# Reading an Antibody Interface: A Step-by-Step Study Guide

The target is a tetratricopeptide repeat protein from Rotaria sordida.

Target sequence, whose residues carry no prefix below: MMYFNLARLYYRQENWTTALQIFQKSLNMVFEQDQQHPQLAEICNCLGLTYAHRKDCLKAEHYHRLDVEGAEKILPYDHPDLQRYQYQLEITLLQLNRIGIQHS

Starting antibody, heavy chain (H:) and light chain (L:), each numbered sequentially: VH: EVQLQQSGPELVKPGASVKISCKASGYTFTSHNMNWVKQSHGKSLEWIGDIDPEDGETSYNQKFKARATLTVDKSSSTAYMELRSLTSEDSAVYYCVKSYQIFEDITILHVWGTGTTVTVSS VL: DIVMTQSPASLAVSLGQRATISCRASKSPKGSKPLYIHWYQQKPGQPPKLLIYLTLMLKSGVPVRFSGSGSGTDFTLNIHPVEEEDVATYYCQHSDESLVTFGSGTKLEIK

Folding the sequences together gives this model.
């Protein structure tokens, strides 16, 4: 909880490196306590967005896929948060396709 | 701290059975599946199966399904693996392993037990 | 079943250099489901311990000189800089439906 809010402050300041480190710590702490915690999806979303800012589209895809897969277990198919997570994954996949990185 | 303390080494004859124990501490025993893994010759790792300690539901690797039985005792936070009809190929180190289960089919082997050496000799 | 091919079988690296260990899946999953690879370290005489899970995620307390990468069917564990305490055998692992599968292991030595 505390690390997530701190990471978001660094994210808003565009300090991507520090934001990633703290988002990662937040994800590990929450996941190790509860592998189905509802906050995991939003932490993964933030990691995906932050890696996208660093032009690391493969890591962005990784966290956006974890985000969508986790949220689908908890949220209804038409939930606004799930739709937002799915949209972010779609954008990332389009970016990867544009630069010639293919997925099977 | 999560700890998995296993029973001591076993020396057994071919055709016998062995039952290995794994006492868990440092977490809620019923909240995570317990897995068993065989390590042959200090190298090859093979998954034997897992058990959900809450309801006793098991899954087995087909290779071991006919000879292995996984059980738990919730009151003592202890998991057991029985392996029957032993041959020399069963000589190995056996680990219990606490896992995370996510997305229904992803298993992450979080904490490994101390290991139990089984020697099958003629 | 997806077979995990791990290479090299053994690796000797000077202190302070980079060690790179590969794990390749025999096929991709169908549909949109990615492969997730987990990495374990086993020091001589000890049980394995979890280093990296879900391909990229560093286990709490594992040094940042360990990193995981990969997507599709090709996955990598990197150790940089290599230290004396890293002498161990490293295993990749994946799970699919009800089967947990390991790579064959890579033994890291200091040259």
């Amino acid at each position: 909880m505390m690390y997530f809010n701190l990471a978001r402050l660094y994210y808003r300041q565009e300090n991507w490196t520090t934001a990633l480190q703290i988002f990662q710590k937040s994800l590990n702490m929450v996941f190790e306590q509860d592998q189905q915690h509802p906050q995991l999806a939003e932490i993964c979303n933030c990691l995906g967005l932050t890696y996208a800012h660093r032009k690391d589209c493969l890591k962005a895809e990784h966290y956006h896929r974890l985000d969508v897969e986790g949220a689908e277990k908890i949220l209804p198919y038409d939930h606004p948060d799930l739709q937002r997570y799915q949209y972010q994954l779609e954008i990332t996949l389009l970016q990867l396709n544009r630069i010639g990185i293919q997925h099977s | 701290e999560v700890q998995l303390q296993q029973s001591g080494p076993e020396l057994v004859k071919p055709g016998a059975s062995v039952k290995i124990s794994c006492k868990a501490s440092g977490y809620t025993f019923t909240s995570h599946n317990m897995n068993w893994v065989k390590q042959s010759h200090g190298k090859s790792l093979e998954w034997i199966g897992d058990i959900d300690p809450e309801d006793g539901e098991t899954s087995y690797n087909q290779k071991f399904k006919a000879r292995a039985t996984l059980t738990v005792d919730k009151s003592s936070s202890t998991a057991y693996m029985e392996l029957r009809s032993l041959t020399s190929e069963d000589s190995a180190v056996y680990y219990c392993v606490k896992s995370y289960q996510i997305f229904e089919d992803i298993t992450i082997l979080h904490v490994w037990g101390t290991g139990t050496t089984v020697t099958v000799s003629s | 079943d997806i077979v995990m091919t791990q290479s090299p079988a053994s690796l000797a690296v000077s202190l302070g250099q980079r060690a790179t260990i590969s794990c390749r899946a025999s096929k991709s999953p169908k549909g949109s489901k990615p492969l997730y690879i987990h990495w374990y370290q086993q020091k001589p005489g000890q049980p394995p311990k979890l280093l990296i899970y879900l391909t990229l995620m560093l286990k709490s307390g594992v040094p940042v000189r360990f990193s995981g990468s990969g997507s599709g069917t090709d996955f990598t564990l990197n150790i940089h800089p290599v230290e004396e305490e890293d002498v161990a055998t490293y295993y990749c692992q994946h799970s699919d439906e009800s089967l947990v599968t390991f790579g064959s292991g890579t033994k890291l030595e200091i040259k």

Every structure and every effect on binding described here is computed; none has been measured.

## Step 1: H:Tyr100→Leu and L:Ser32→Pro

Predict the direction in which H:Tyr100→Leu (CDR-H3), made together with L:Ser32→Pro (CDR-L1), shifts affinity for the target.

Result: Downward; predicted affinity drops, and the starting design remains the best design so far. The contacts explain little. Tyr100 lies against Phe31 and Gln35, and Leu100 still does; position 32 only grazes Arg65 either way. L:Lys33 and L:Leu54 even gain contacts, with Glu69 and Phe31. One possible reason is that leucine lacks the aromatic ring tyrosine offers Phe31.

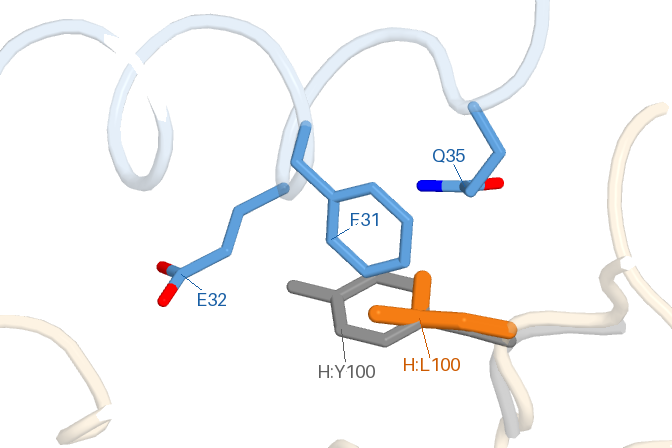
H:Tyr100→Leu beside Phe31, Glu32 and Gln35, with the old side chain gray, the new one orange and the target's residues blue. Only one of the repeated predictions is pictured each time, with dashes for its possible hydrogen bonds; the text counts only contacts that most of the models share.

## Step 2: H:Phe103→Tyr and L:Leu54→Val

Describe the change in predicted affinity resulting from H:Phe103→Tyr (CDR-H3) and L:Leu54→Val (CDR-L2).

Result: Predicted affinity falls sharply, and neither replacement is kept. Before the change, Phe103 rests on Leu66 and Glu69, while Leu54 touches Leu66 and makes a backbone hydrogen bond to His62. The variant has no reliable modelled pose, so its new contacts cannot be read. Both replacements alter the nonpolar cover over Leu66, one by adding a hydroxyl and the other by removing bulk, which may contribute.

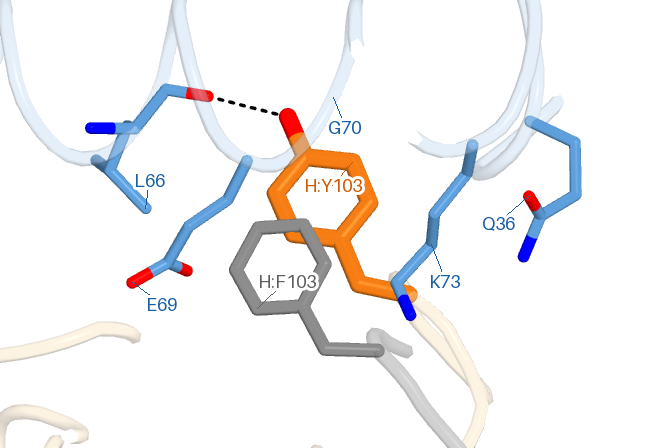
H:Phe103→Tyr, with Gln36, Leu66, Glu69, Gly70 and Lys73 of the target.

## Step 3: L:Tyr53→Arg and L:Leu58→Gln

If we introduced L:Tyr53→Arg (framework) and L:Leu58→Gln (CDR-L2), should we expect the binder to improve?

Result: No, expect a steep predicted decline; both are dropped. In the best design so far, Tyr53 hydrogen-bonds to Asn28 and lies against Phe31, while Leu58 reaches Asn28 through its backbone. The model gives no dependable pose for the variant. A plausible reason is that arginine swaps an aromatic ring for a charge beside Phe31, but the pair is not separated.

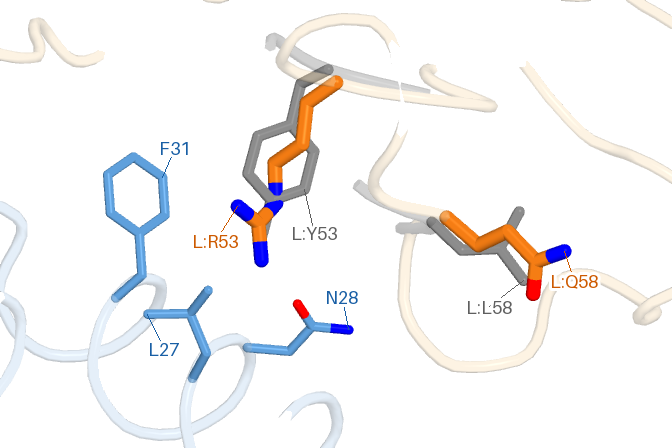
L:Tyr53→Arg and L:Leu58→Gln laid onto the earlier design's pose, near Leu27, Asn28 and Phe31.

## Step 4: H:His110→Lys and L:Pro34→Arg

Predict the direction in which H:His110→Lys (CDR-H3) and L:Pro34→Arg (CDR-L1) shift affinity for the target.

Result: Upward; predicted affinity rises, and both replacements carry forward. His110 has no steady contact, whereas Lys110 forms a salt bridge with Asp34 and side-chain hydrogen bonds to the backbone of Phe31 and Glu32. Pro34 only rests on Arg65; Arg34 pairs with Glu61 and adds a backbone hydrogen bond to Glu69, though it sits near the like-charged Arg65. The pose also shifts: H:His32 and H:Lys98 now engage Asp34, while H:Glu104 loses its salt bridge with Lys73. The likely gain is positive charge meeting acidic residues, though the two replacements cannot be credited separately.

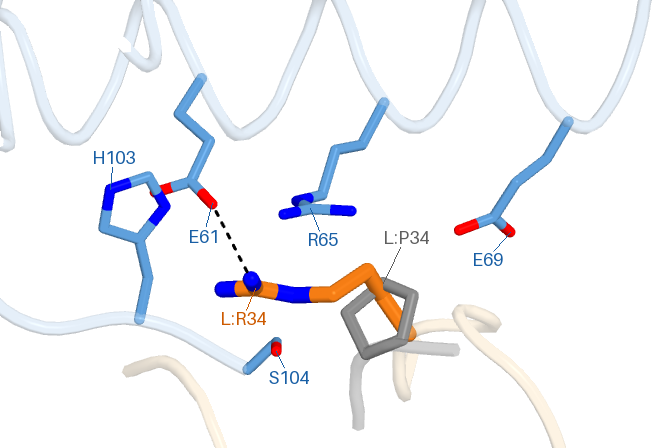
L:Pro34→Arg, with Glu61, Arg65, Glu69, His103 and Ser104 of the target.

## Step 5: L:Leu56→Glu and L:Ser60→Pro

Describe the change in predicted affinity resulting from L:Leu56→Glu and L:Ser60→Pro, both in CDR-L2.

Result: Predicted affinity falls sharply, and the best design so far stands. Leu56 lies against Lys59, His62 and Tyr63; Ser60 makes only marginal contact with Asn28 and Glu32. No trustworthy pose emerges for the variant. Glutamate might seem suited to Lys59, but it also places a charge where a nonpolar side chain had met Tyr63, a possible cost.

## Step 6: H:Lys110→Pro and L:Arg34→Pro

If we introduced H:Lys110→Pro and L:Arg34→Pro, should we expect the binder to improve?

Result: No, expect a large predicted decline; Lys110 and Arg34 stay. Lys110 bonds with Phe31, Glu32 and Asp34, and Arg34 with Glu61 and Glu69. The variant yields no reliable pose. Proline has no charge with which to replace either salt bridge, which probably matters. Position 34 returns here to its starting residue, but position 110 does not, so this is not a simple reversal of Step 4.

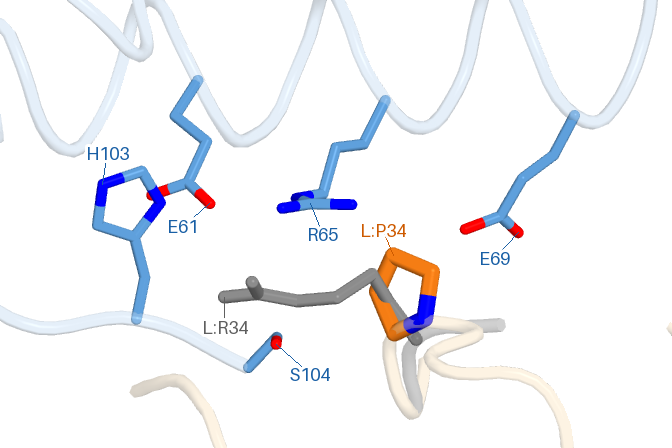
L:Arg34→Pro laid onto the earlier design's pose, near Glu61, Arg65, Glu69, His103 and Ser104.

## Step 7: H:Asp105→Tyr and L:Tyr36→Thr

Predict the direction in which H:Asp105→Tyr (CDR-H3) and L:Tyr36→Thr (CDR-L1) shift affinity for the target.

Result: Downward; predicted affinity drops by a wide margin, and both are dropped. Asp105 holds a salt bridge with Lys73. Tyr36 spans His62, Leu66 and Glu69, with hydrogen bonds to Glu69 and to the backbone of Leu66. The variant's pose is too uncertain to interpret. The pair removes both a negative charge facing a lysine and a large aromatic ring, and either loss could be responsible.

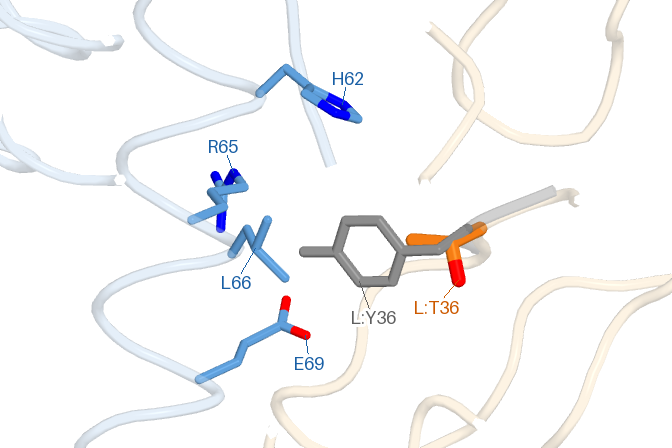
L:Tyr36→Thr laid onto the earlier design's pose, near His62, Arg65, Leu66 and Glu69.

## Step 8: L:Tyr36→Leu and L:Ser60→Pro

Describe the change in predicted affinity resulting from L:Tyr36→Leu and L:Ser60→Pro.

Result: Predicted affinity falls sharply again, so neither replacement is retained. Tyr36 combines broad contact with two hydrogen bonds, while Ser60 lies at the edge of Asn28 and Glu32. Once more there is no pose solid enough to read. Leucine is nonpolar and cannot make the side-chain hydrogen bonds of tyrosine, a likely handicap, although Pro60 may contribute too.

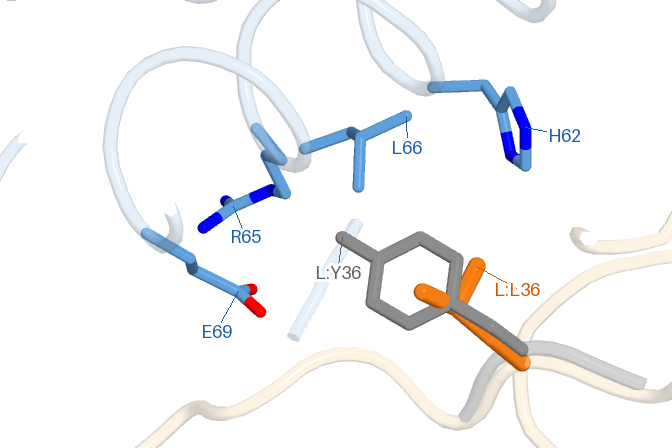
L:Tyr36→Leu laid onto the earlier design's pose, near His62, Arg65, Leu66 and Glu69.

## Step 9: L:Arg34→Thr and L:Lys59→Arg

If we introduced L:Arg34→Thr (CDR-L1) and L:Lys59→Arg (CDR-L2), should we expect the binder to improve?

Result: Yes, predicted improvement; both replacements join the best design so far. Thr34 gives up the salt bridge with Glu61 but keeps the backbone hydrogen bond to Glu69 and adds another hydrogen bond there. Arg59 preserves what Lys59 does: contact with Phe31 and a salt bridge with Glu32. Elsewhere, H:Lys110 gains a salt bridge with Glu32. Removing the positive charge near Arg65 may help, but the pair leaves this unproven.

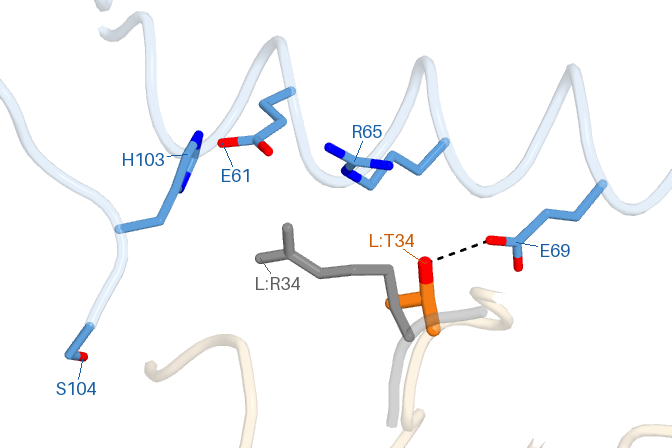
L:Arg34→Thr, with Glu61, Arg65, Glu69, His103 and Ser104 of the target.

## Step 10: L:Thr34→Phe and L:Tyr53→Ile

Predict the direction in which L:Thr34→Phe and L:Tyr53→Ile shift affinity for the target.

Result: Downward; predicted affinity drops, and Thr34 and Tyr53 remain. Phe34 touches Glu61, Arg65 and His103 and keeps its backbone bond to Glu69, but loses threonine's additional one. Ile53 still meets Phe31, without the hydrogen bond to Asn28. H:Lys110 also loses its salt bridge with Glu32. The probable cost is nonpolar bulk among charged residues at 34, a lost aromatic ring at 53, or both.

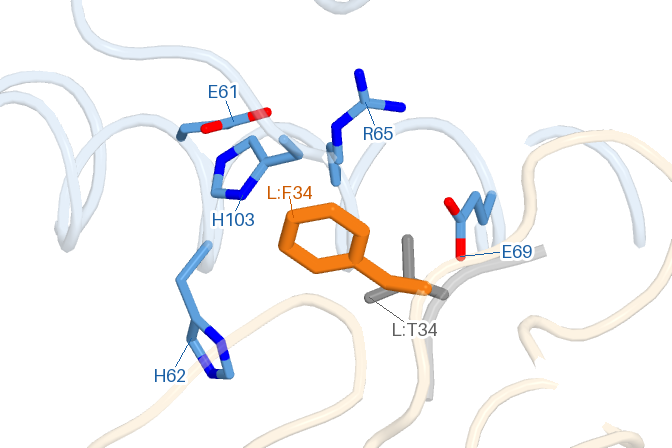
L:Thr34→Phe, with Glu61, His62, Arg65, Glu69 and His103 of the target.

## Step 11: H:Lys110→Ile and L:Leu56→Met

Describe the change in predicted affinity resulting from H:Lys110→Ile and L:Leu56→Met.

Result: Predicted affinity falls sharply; the best design so far is unchanged. Lys110 has salt bridges with Glu32 and Asp34 plus hydrogen bonds to the backbone of Phe31 and Glu32. Ile110 keeps only its contact with Phe31. Met56 touches the same Lys59, His62 and Tyr63 as Leu56. The contacts therefore point towards the missing positive charge at 110, without isolating it.

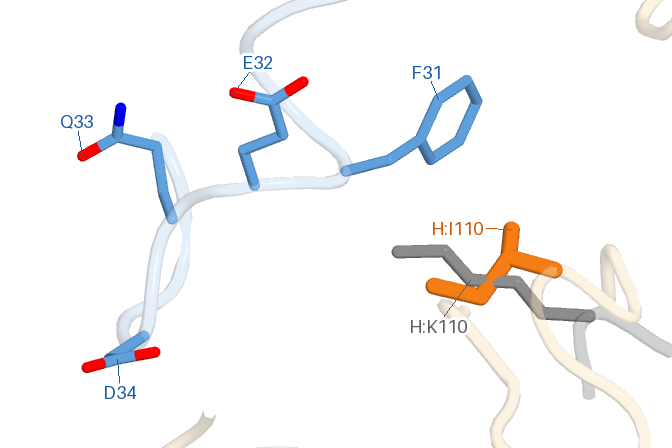
H:Lys110→Ile, with Phe31, Glu32, Gln33 and Asp34 of the target.

## Step 12: H:Tyr100→Ile and L:Met57→Trp

If we introduced H:Tyr100→Ile (CDR-H3) and L:Met57→Trp (CDR-L2), should we expect the binder to improve?

Result: No, expect a predicted decline; Tyr100 and Met57 stay. Tyr100 meets Phe31, Asp34 and Gln35 and hydrogen-bonds to the backbone of Gln35. Ile100 still reaches Phe31 and Asp34 but cannot make that side-chain bond, a likely cost. Trp57 gains a hydrogen bond to Asn28 while losing Tyr63, so its own share of the result is unclear.

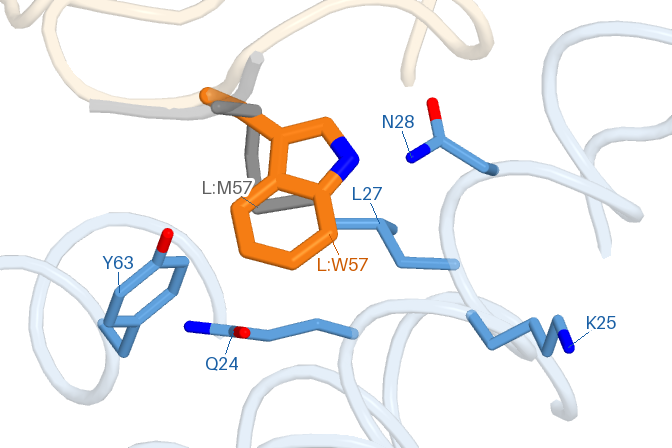
L:Met57→Trp, with Gln24, Lys25, Leu27, Asn28 and Tyr63 of the target.

## Step 13: H:His32→Leu and L:Tyr36→His

Predict the direction in which H:His32→Leu (CDR-H1) and L:Tyr36→His (CDR-L1) shift affinity for the target.

Result: Downward; predicted affinity drops, and both are dropped. His32 hydrogen-bonds to the backbone of Asp34; Leu32 merely lies against that residue. Tyr36 touches His62 and Leu66 and bonds to Leu66 and Glu69, whereas His36 keeps only the Leu66 contact. H:Lys98 loses its salt bridge with Asp34 as well. Less polar bonding at both sites probably accounts for some of the fall.

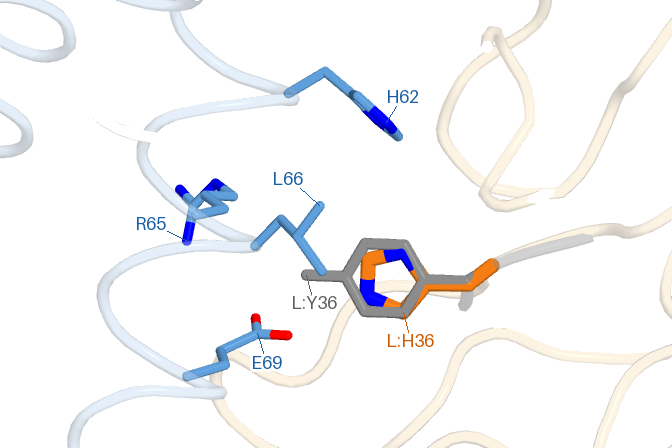
L:Tyr36→His, with His62, Arg65, Leu66 and Glu69 of the target.

## Step 14: H:Lys98→Gly and L:Tyr36→Asn

Describe the change in predicted affinity resulting from H:Lys98→Gly (CDR-H3) and L:Tyr36→Asn.

Result: Predicted affinity falls sharply, and neither replacement is kept. Lys98 forms a salt bridge with Asp34; Gly98 touches nothing steadily. Asn36 has only faint contact with His62 and Leu66, and both of tyrosine's hydrogen bonds are gone. Glycine has no side chain to carry charge and asparagine has no aromatic ring, so losses at both sites may add up.

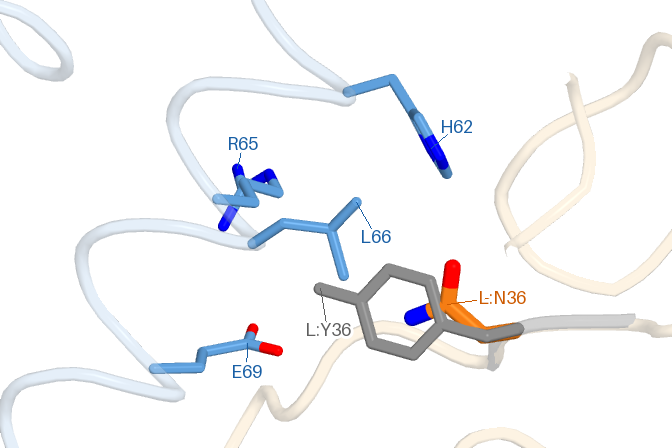
L:Tyr36→Asn, with His62, Arg65, Leu66 and Glu69 of the target.

## Step 15: L:Lys33→Arg and L:Tyr53→Phe

If we introduced L:Lys33→Arg (CDR-L1) and L:Tyr53→Phe (framework), should we expect the binder to improve?

Result: Yes, predicted improvement; both replacements carry forward. The contacts do not fully explain why. Arg33 sits near the like-charged Lys73, just as Lys33 does. Phe53 keeps its contact with Asn28 and Phe31 but loses tyrosine's hydrogen bond to Asn28. H:Ile102 gains Leu40, while H:Lys110 loses Glu32 as a salt-bridge partner. Perhaps a nonpolar aromatic ring suits the surface beside Phe31.

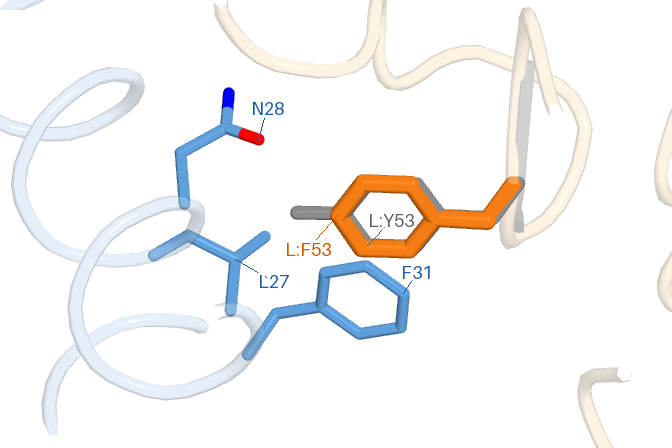
L:Tyr53→Phe, with Leu27, Asn28 and Phe31 of the target.

## Step 16: L:Leu58→Tyr and L:Ser60→Ala

Predict the direction in which L:Leu58→Tyr and L:Ser60→Ala, both in CDR-L2, shift affinity for the target.

Result: Downward; predicted affinity drops, and Leu58 and Ser60 stay. Both original residues make backbone hydrogen bonds to Asn28, and both bonds vanish in the variant, leaving faint contact. L:Phe53 also loses Asn28. Weaker engagement of this polar residue is a reasonable explanation, with neither replacement singled out.

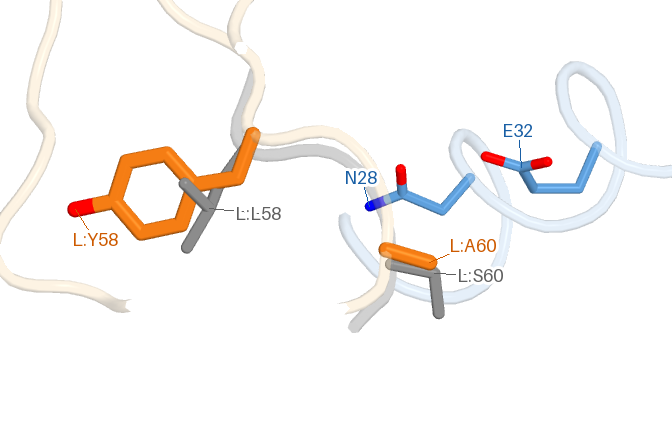
L:Ser60→Ala and L:Leu58→Tyr, with Asn28 and Glu32 of the target.

## Step 17: L:Leu58→Ile and L:Arg59→Tyr

Describe the change in predicted affinity resulting from L:Leu58→Ile and L:Arg59→Tyr.

Result: Predicted affinity falls, and the best design so far stands. Ile58 retains the backbone hydrogen bond to Asn28. Tyr59 still lies against Phe31 but loses arginine's salt bridge with Glu32, the likelier cost, since tyrosine lacks the positive charge. New hydrogen bonds from L:Ser60 to Asn28 and Glu32 do not make up the difference.

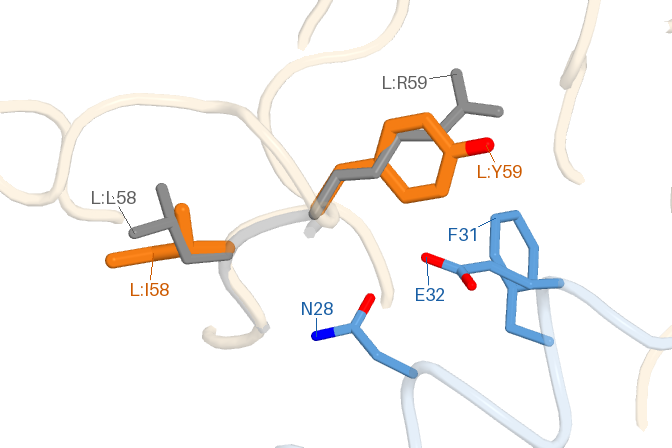
L:Arg59→Tyr and L:Leu58→Ile, with Asn28, Phe31 and Glu32 of the target.

## Step 18: H:Ile102→Trp and H:Lys110→Arg

If we introduced H:Ile102→Trp and H:Lys110→Arg, both in CDR-H3, should we expect the binder to improve?

Result: No, expect a predicted decline; both are dropped. Trp102 touches far more than Ile102 does, adding Leu27, Phe31, Cys44 and Leu66 to Leu40. Arg110, however, bridges only to Glu32, losing Asp34 and the hydrogen bonds to the backbone of Phe31 and Glu32. Added bulk apparently does not offset the other changes, and positive charge alone may not be enough at 110.

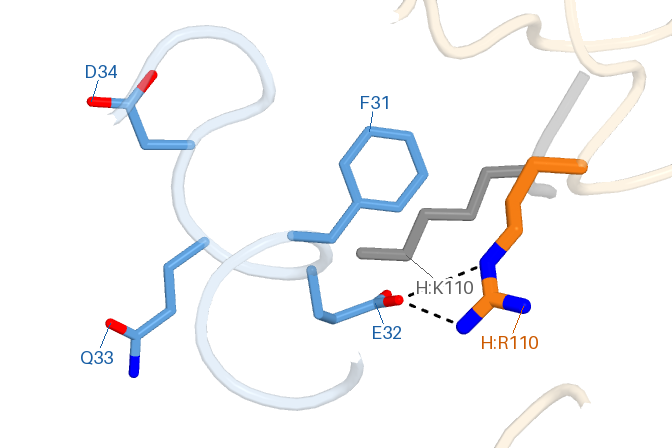
H:Lys110→Arg, with Phe31, Glu32, Gln33 and Asp34 of the target.

## The final design

The design reached at Step 15 is the overall best, predicted to bind far better than the start. It carries H:His110→Lys, L:Lys33→Arg, L:Pro34→Thr, L:Tyr53→Phe and L:Lys59→Arg.

Final antibody, heavy and light chains: VH: EVQLQQSGPELVKPGASVKISCKASGYTFTSHNMNWVKQSHGKSLEWIGDIDPEDGETSYNQKFKARATLTVDKSSSTAYMELRSLTSEDSAVYYCVKSYQIFEDITILKVWGTGTTVTVSS VL: DIVMTQSPASLAVSLGQRATISCRASKSPKGSRTLYIHWYQQKPGQPPKLLIFLTLMLRSGVPVRFSGSGSGTDFTLNIHPVEEEDVATYYCQHSDESLVTFGSGTKLEIK

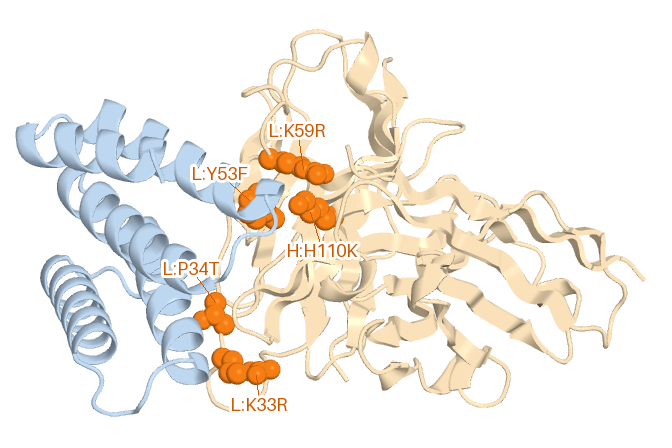
The whole final complex, with the target pale blue, the binder pale orange and the side chains that differ from the start shown as orange spheres.

## What this target wants from a binder

The predictions favor positive charge around Glu32 and Asp34. Lysine at H:110 serves best among the residues tried, with proline, isoleucine and arginine all appearing in weaker pairs. H:Lys98 also reaches Asp34, and L:59 favors arginine, or lysine before it, over tyrosine. Opposite Lys73, an acidic residue such as H:Asp105 looks suitable.

Beside Phe31, aromatic side chains are favored: tyrosine at H:100 rather than leucine or isoleucine, and phenylalanine or tyrosine at L:53 rather than arginine or isoleucine.

L:Tyr36 deserves the most caution. It combines an aromatic ring with hydrogen bonds near His62, Leu66 and Glu69, and threonine, leucine, histidine and asparagine all accompany predicted declines. At L:34, small, polar threonine beside Glu69 is preferred; arginine is a useful intermediate, while phenylalanine and a return to proline fare worse.

In CDR-L2, the predictions favor keeping L:Leu56 nonpolar against Tyr63, and keeping L:Leu58 and L:Ser60, whose backbones bond to Asn28. Proline at L:60 is best avoided, having appeared in two steep declines.

Because replacements come in pairs throughout, these are leanings about positions, not proven causes.